Mutating a helical minibinder against a DUF3857 domain-containing protein

The surface the binder covered was a patchwork of loops, helices and a little strand, mixing aromatic and aliphatic side chains with polar ones. It belonged to a DUF3857 domain-containing protein from Bacteroidota, and the sequence used may represent just one domain. The binder was a 63-residue minibinder with two helices. All structures and binding outcomes here came from computational prediction, not from experiment.

Target sequence: MKTAKQNLTITLMLIVLLSLTFNMTKAQLRTPSSVGKYEKGTVTLENGDKVEGYIYMDMMNPQEFQKRVNLIDEKAYEAYTAGEKVEDVVYDANDVQSFTLENGKKFKQARYVNLFAKRKQDQIPKKLLLEVVTEGKITVFKKYHHTQGIVSPYLPDRMKVNDADYVKWQENNFEILSQKEGEEAKNMSTINIKSLVGDNKTVLMNYAKNKYGFRNLFTKGPVFESSFQQDTLEAFTRMVEDYNNS

Starting binder: MEEELKKLKENFEDFVQVYQEGMREATSPEEKEYVEEEFYKKIPKIIFLFKVLLDEELAEEEE

In silico complex, binder last:
């Protein structure tokens, strides 16, 4: 007779197995994309120096702007828009404190660890440039996932969509991280709301009363829809902003 | 809370079913790796929602 304990054991074994295996990924230069573009912005280096220019942003390959900044100056940008080839100045994420785009988005260096990674080497903390949603005593980040050549998470190459639809899907393909001042950024599997905000009784009470909307997430559609991740981010951000402003 | 727990259980069962279908339809090692990676990206969401449900249950007992 099978038991619920067997199902839980199978699930836990899959998590452990994913954490123990190694896949080699080869380093690649910037992948051509029909949606990548240079966006005006400012890089703040670890030494505090600011470099203005145009930063290459490609939502189809988010790992590229999370691992490094690819920047050109105004002269090179003019040449680029005239159809000429240009050479990026490259700043590794380890050398960048943050960068900002003219559209208002900010990316900040954070140490990230994925405890669910297959390989032990991939479980070592990495410095990445992550999009800042709100900043304060607790900072909320988006970390975009890389999804190579896939239109549907479970049906690769079975549906063809235009680039705009893919970018829209990819914009919601992220994990939520929180970072208390002086700590590592932590993903959802390690977030404990009572531990995170419990020293603020008002925020904890608002959470318990569903002021931020966390209980509404259970009545939404399937947990796996991309809109669900955005709804979760919004609820979490409301709570963190209350905490940061009090 | 019984209804919210039931909904979470149903969502998890659907999640497992989609994973199993993806693994059946994957025809190459690269496709299988993709399906596995997509599956494990979503585990933190499930854990988070379960924690939220537990927090609500404990708050009710204190009242």

Each design added one mutation to the baseline, the best binder up to that point, and was compared with it. Mutated positions always belong to the binder.

The run began with Leu8Asp in helix 1. The starting binder could not be placed reliably on the target, so Leu8 had no assignable partners. The predicted effect was negative, and the mutation was dropped. The mutant's placement was also uncertain, so contacts could not explain the result, though aspartate is generally a poorer helix former than leucine.

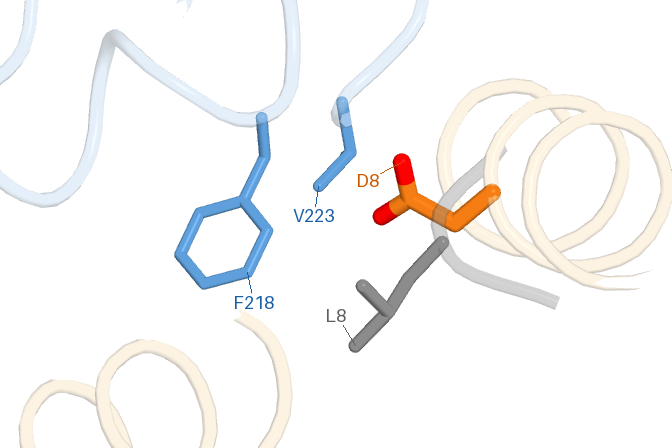
Leu8Asp near target Phe218 and Val223, with the old binder laid onto the new pose; the old side chain is gray, the new one orange and target residues blue. Throughout, dashed lines are the polar contacts of just the one model drawn; only those that persist from model to model count as bonds in the text.

Glu33Met replaced an acidic residue in helix 2, likewise without known partners. Predicted affinity was about the same, and the baseline stood. Adding a hydrophobic side chain here did not settle the binder on the target.

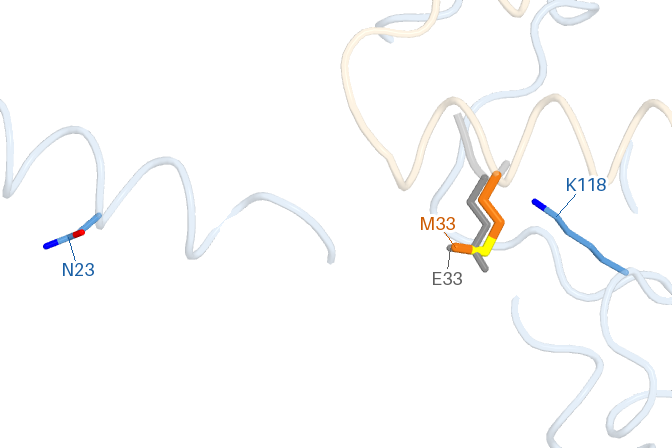
Glu33Met with target Asn23 and Lys118.

Glu25Gln removed a charge from helix 1, where no contacts could be assigned either. No appreciable change in affinity was predicted, and it was not kept. The binding mode remained unresolved.

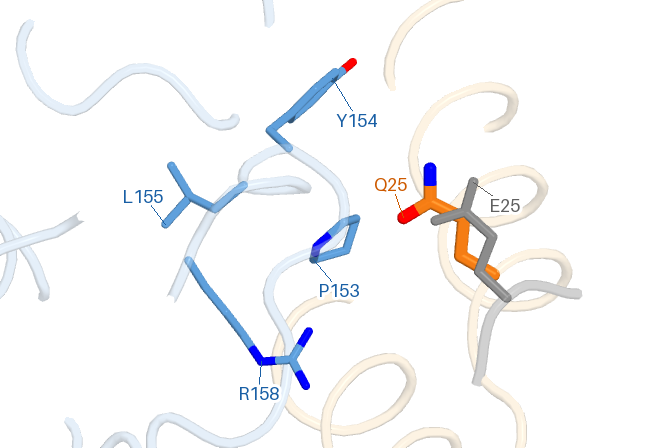
Glu25Gln with target Pro153, Tyr154, Leu155 and Arg158.

Tyr19Val exchanged a helix 1 aromatic, its partners unknown, for a small branched residue. The predicted effect was neutral, leaving the baseline in place. With neither version reliably docked, this said little about the position.

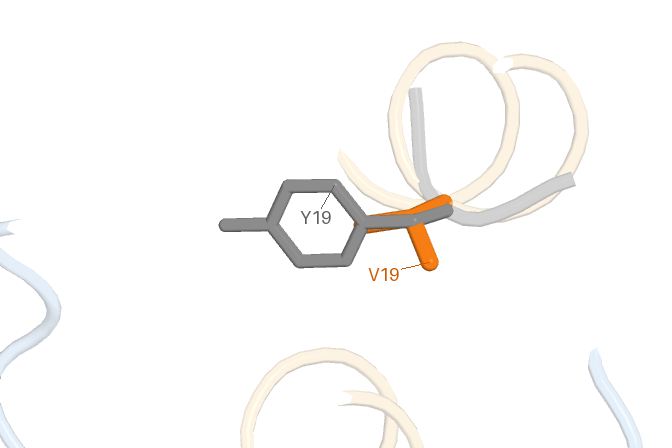
Tyr19Val, with the old binder laid onto the new pose and no target residue close enough to draw.

Lys7Tyr changed another helix 1 residue with no defined contacts. Predicted affinity was higher, and this design became the baseline. The binder now had a credible pose, with Tyr7 lying against target Phe218 and Val223 and hydrogen bonding to the backbone of Lys220 and Gly221. Tyrosine probably suited this loop because it combines a ring for the hydrophobic side chains with a hydroxyl for the exposed backbone.

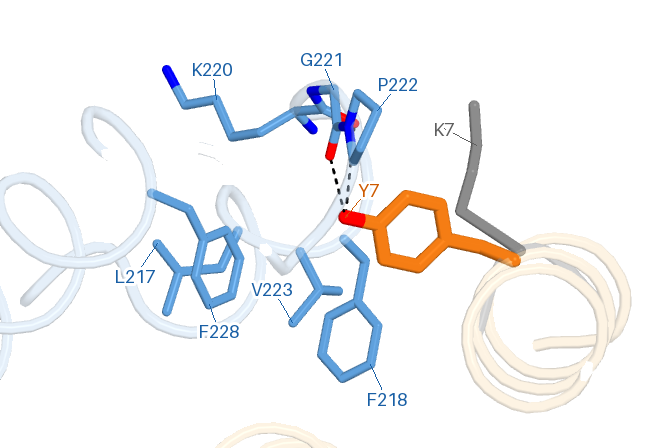
Lys7Tyr with target residues including Phe218, Lys220, Gly221 and Val223.

Glu30Asp shortened a helix 2 residue that rested on target Ile150. Predicted affinity hardly moved, and Glu30 stayed. The aspartate made no lasting contact, while the pose shifted and binder Ala59 met target Ala208. The Ile150 contact was apparently dispensable or easily offset.

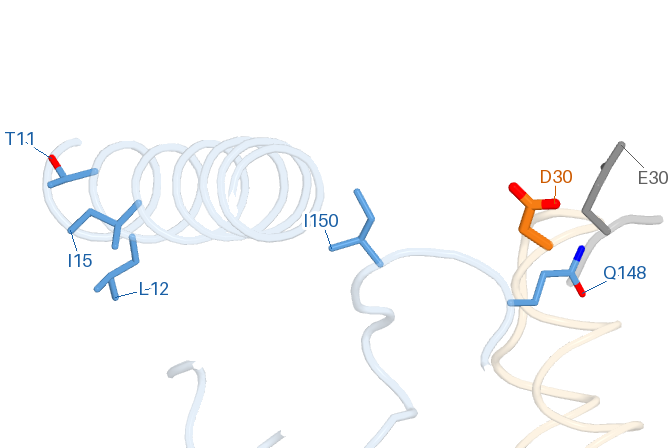
Glu30Asp with target residues including Gln148 and Ile150.

Glu4Gln neutralized a helix 1 side chain lying against target Phe218. It was expected to leave affinity much as it was and was not adopted. Glutamine kept that contact, although the pose moved and binder Asp55 parted from target Lys194. The contact likely depended on the methylene groups the two residues share more than on charge.

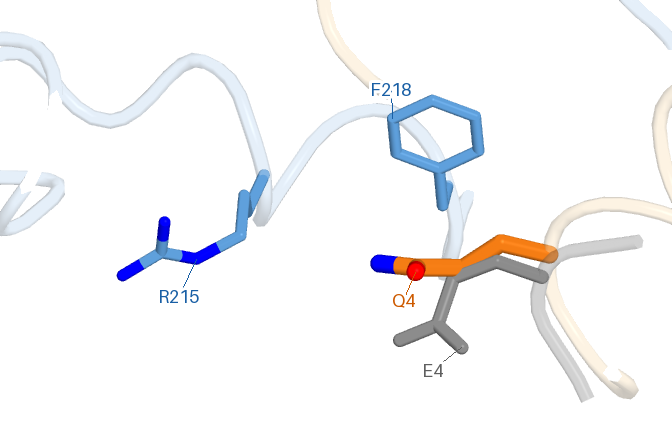
Glu4Gln with target Arg215 and Phe218.

Phe48Trp enlarged a helix 2 ring that sat among target Met188, Ser189, Ile193, Phe214 and Thr232. There was no clear predicted gain or loss, so phenylalanine remained. Tryptophan touched the same residues in a shifted pose, and binder Lys45 gained a hydrogen bond to the backbone of target Val223. This largely hydrophobic patch seemed to accept a bigger ring without rewarding it.

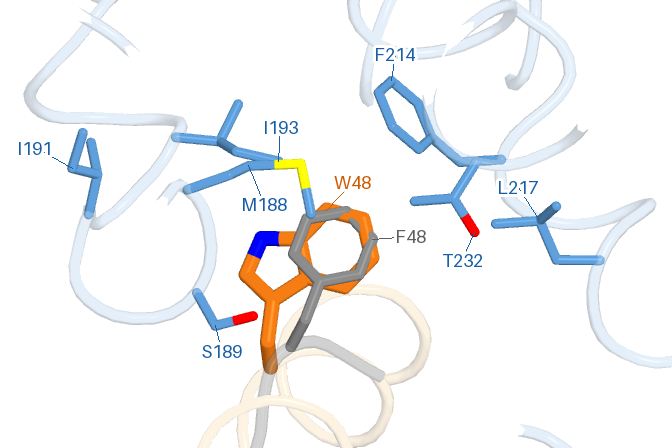
Phe48Trp with target residues including Met188, Ile193, Phe214 and Thr232.

Tyr40Met altered a helix 2 residue that only grazed target Phe116. The predicted effect was negligible, and the baseline was retained. Methionine made equally slight contact, and binder Phe48 lost touch with target Ser189. Position 40 was probably too peripheral in this pose for the swap to matter.

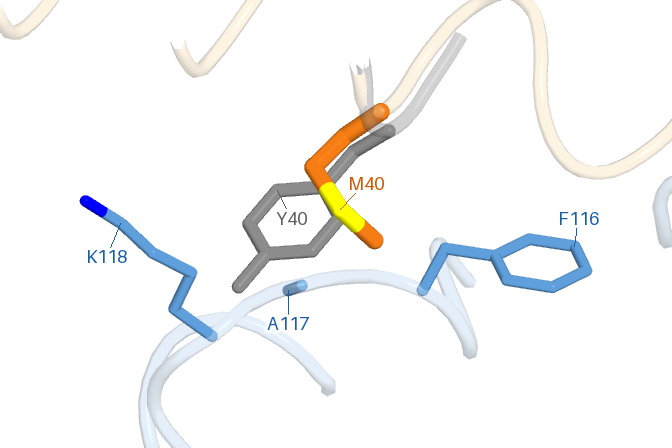
Tyr40Met with target Phe116, Ala117 and Lys118.

Asn11Gln lengthened a helix 1 amide that leaned on target Val223 and hydrogen bonded to its backbone. Predicted affinity was essentially unchanged, and Asn11 was kept. Glutamine preserved both interactions, though the pose adjusted and binder Tyr7 slipped off Val223. Either amide appeared able to pair with this loop.

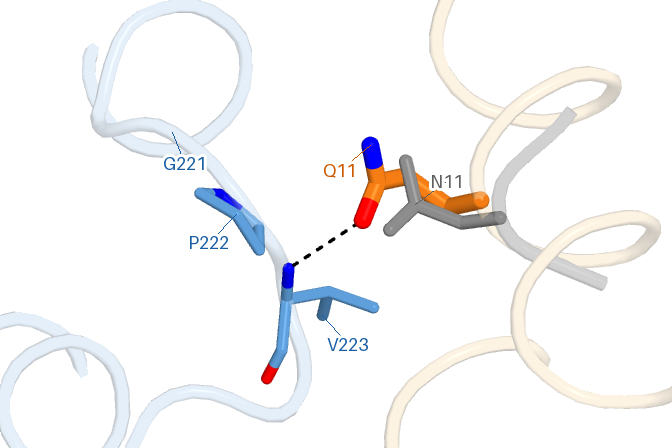
Asn11Gln with target Gly221, Pro222 and Val223.

Lys42His changed a helix 2 residue that lay against target Phe224. The predicted gain was large, and the design became the baseline, carrying Tyr7 and His42. Histidine contacted target Tyr154 as well as Phe224, and the pose shifted. Binder Tyr7 now packed against target Lys220, while Asn11 reached Pro222 and hydrogen bonded to the Gly221 backbone; both gave up packing against Val223. A compact ring plausibly fitted the two aromatics better than a flexible, charged lysine, and the reseating of helix 1 may have contributed.

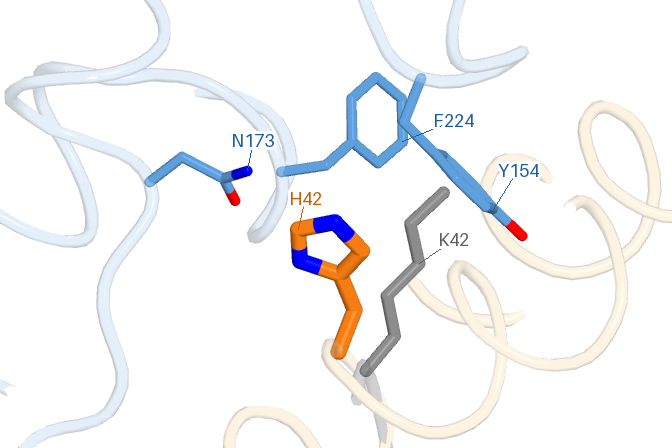
Lys42His with target Tyr154, Asn173 and Phe224.

Glu37Lys reversed the charge of a helix 2 residue that just brushed target Gln148. It was expected to reduce affinity and was discarded. Lys37 found no stable partner. Binder Lys41 gained a hydrogen bond to target Asn173, but binder Glu31 left target Ile150, Tyr34 stopped packing against Gln148, and the backbone of Tyr19 lost its hydrogen bond to Tyr154. The cost seemed indirect, perhaps a loosening of helix 2 along this part of the target.

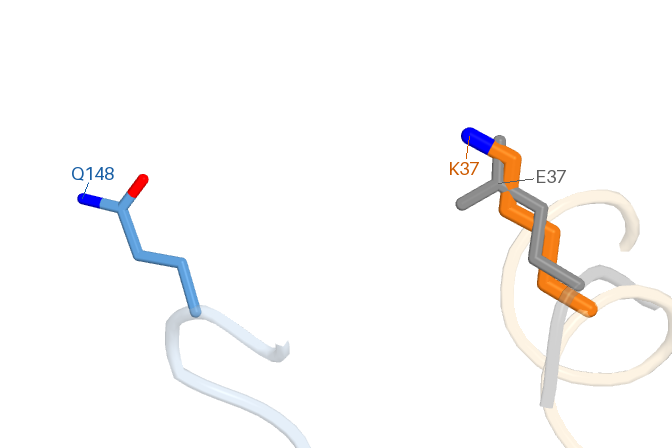
Glu37Lys with target Gln148.

Glu30Lys reversed another helix 2 charge, on a residue by then only skimming target Ile150. Predicted affinity stayed level, and the baseline did not change. Lysine lightly touched Gln148 and Ile150, while the hydrogen bonds from binder Asn11 to target Gly221 and from Tyr19 to Tyr154 disappeared. Taken with the aspartate result, this suggested that position 30 was tolerant, and that losing the Tyr19 bond was unlikely by itself to explain the Glu37Lys penalty.

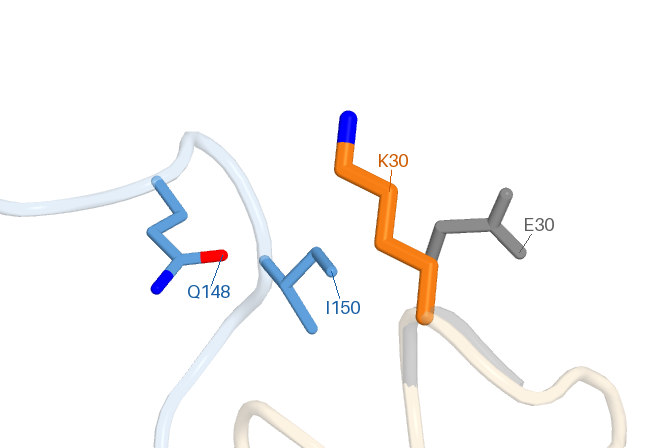
Glu30Lys with target Gln148 and Ile150, the old binder laid onto the new pose.

Lys41Phe replaced a helix 2 lysine that rested on target His145 and hydrogen bonded to the backbone of His146. The predicted effect was positive, and Phe41 joined Tyr7 and His42 in the baseline. The ring kept the His145 contact and extended to Asn173, Phe174 and Glu175. Elsewhere, binder Phe15 met target Phe224, Glu31 moved from Ile150 to Val151, and Tyr34 gained Thr147. Hydrogen bonds from Tyr19 to Tyr154 and from Tyr34 to the Ile150 backbone were lost, along with the lysine's own. Broader packing presumably outweighed those losses.

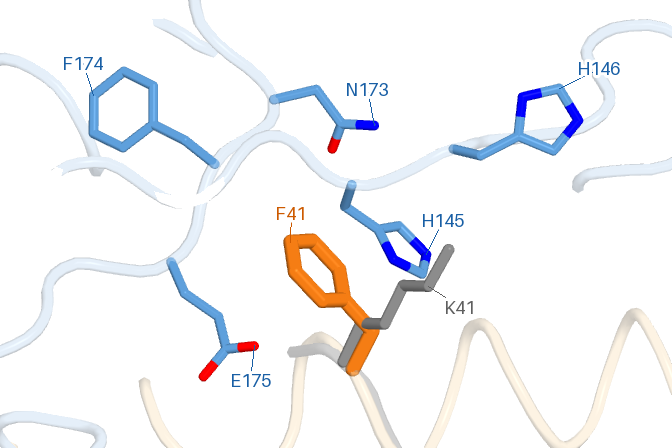
Lys41Phe with target His145, His146, Asn173, Phe174 and Glu175.

Asn11Phe changed the helix 1 amide that hydrogen bonded to the backbone of target Gly221 and Val223 and touched Pro222. Predicted affinity was lower, and Asn11 stayed. Phenylalanine lay against Pro222 and Val223 but could form neither hydrogen bond, and the backbone of binder Pro44 lost its bond to target Ser189. Since glutamine had been tolerated on an earlier baseline, this site probably needed a polar partner for the loop backbone more than extra hydrophobic surface.

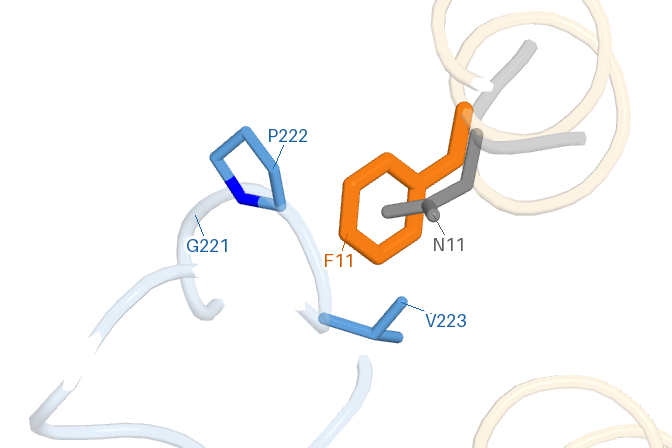
Asn11Phe with target Gly221, Pro222 and Val223.

The best design overall was Lys7Tyr + Lys41Phe + Lys42His, with a confidently modelled interface and much higher predicted affinity than the starting binder.

Final binder: MEEELKYLKENFEDFVQVYQEGMREATSPEEKEYVEEEFYFHIPKIIFLFKVLLDEELAEEEE

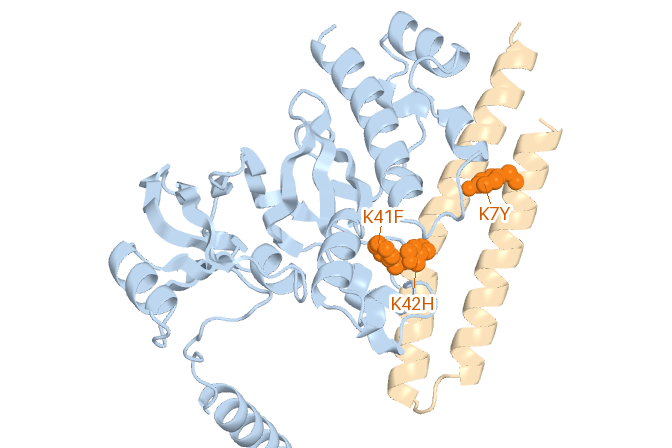
The whole final complex, with the target pale blue, the binder pale orange and side chains that differ from the start as orange spheres.

For this target, the predictions favored rings in place of lysine at three binder positions: tyrosine at 7, against target Phe218 and the adjoining loop; phenylalanine at 41, against His145 and Asn173 through Glu175; and, with the largest predicted gain, histidine at 42, against Tyr154 and Phe224. At position 11 they favored an amide able to hydrogen bond to the backbone around Val223. At 48, either phenylalanine or tryptophan suited the patch around Met188, Ile193 and Phe214.

The modelled interface also rested on residues that were never varied, so their preferences remained untested. Binder Phe15 and Val18 covered target Tyr154, Leu49 and Val52 covered Phe218, and Tyr34 lay along Thr147, Gln148, Val151 and Ser152. Binder Glu38 hydrogen bonded to target His145, Thr147 and Ser152, while Glu36 and Glu56 formed salt bridges with Lys118 and Arg215, respectively.

The substitutions tried at binder positions 4, 30 and 40 made little predicted difference. The predictions argued against phenylalanine at 11, lysine at 37 and, less securely, aspartate at 8. Overall, they favored rings where the target offered a surface to lie against, with hydrogen-bonding groups kept opposite the backbone from Lys220 to Val223.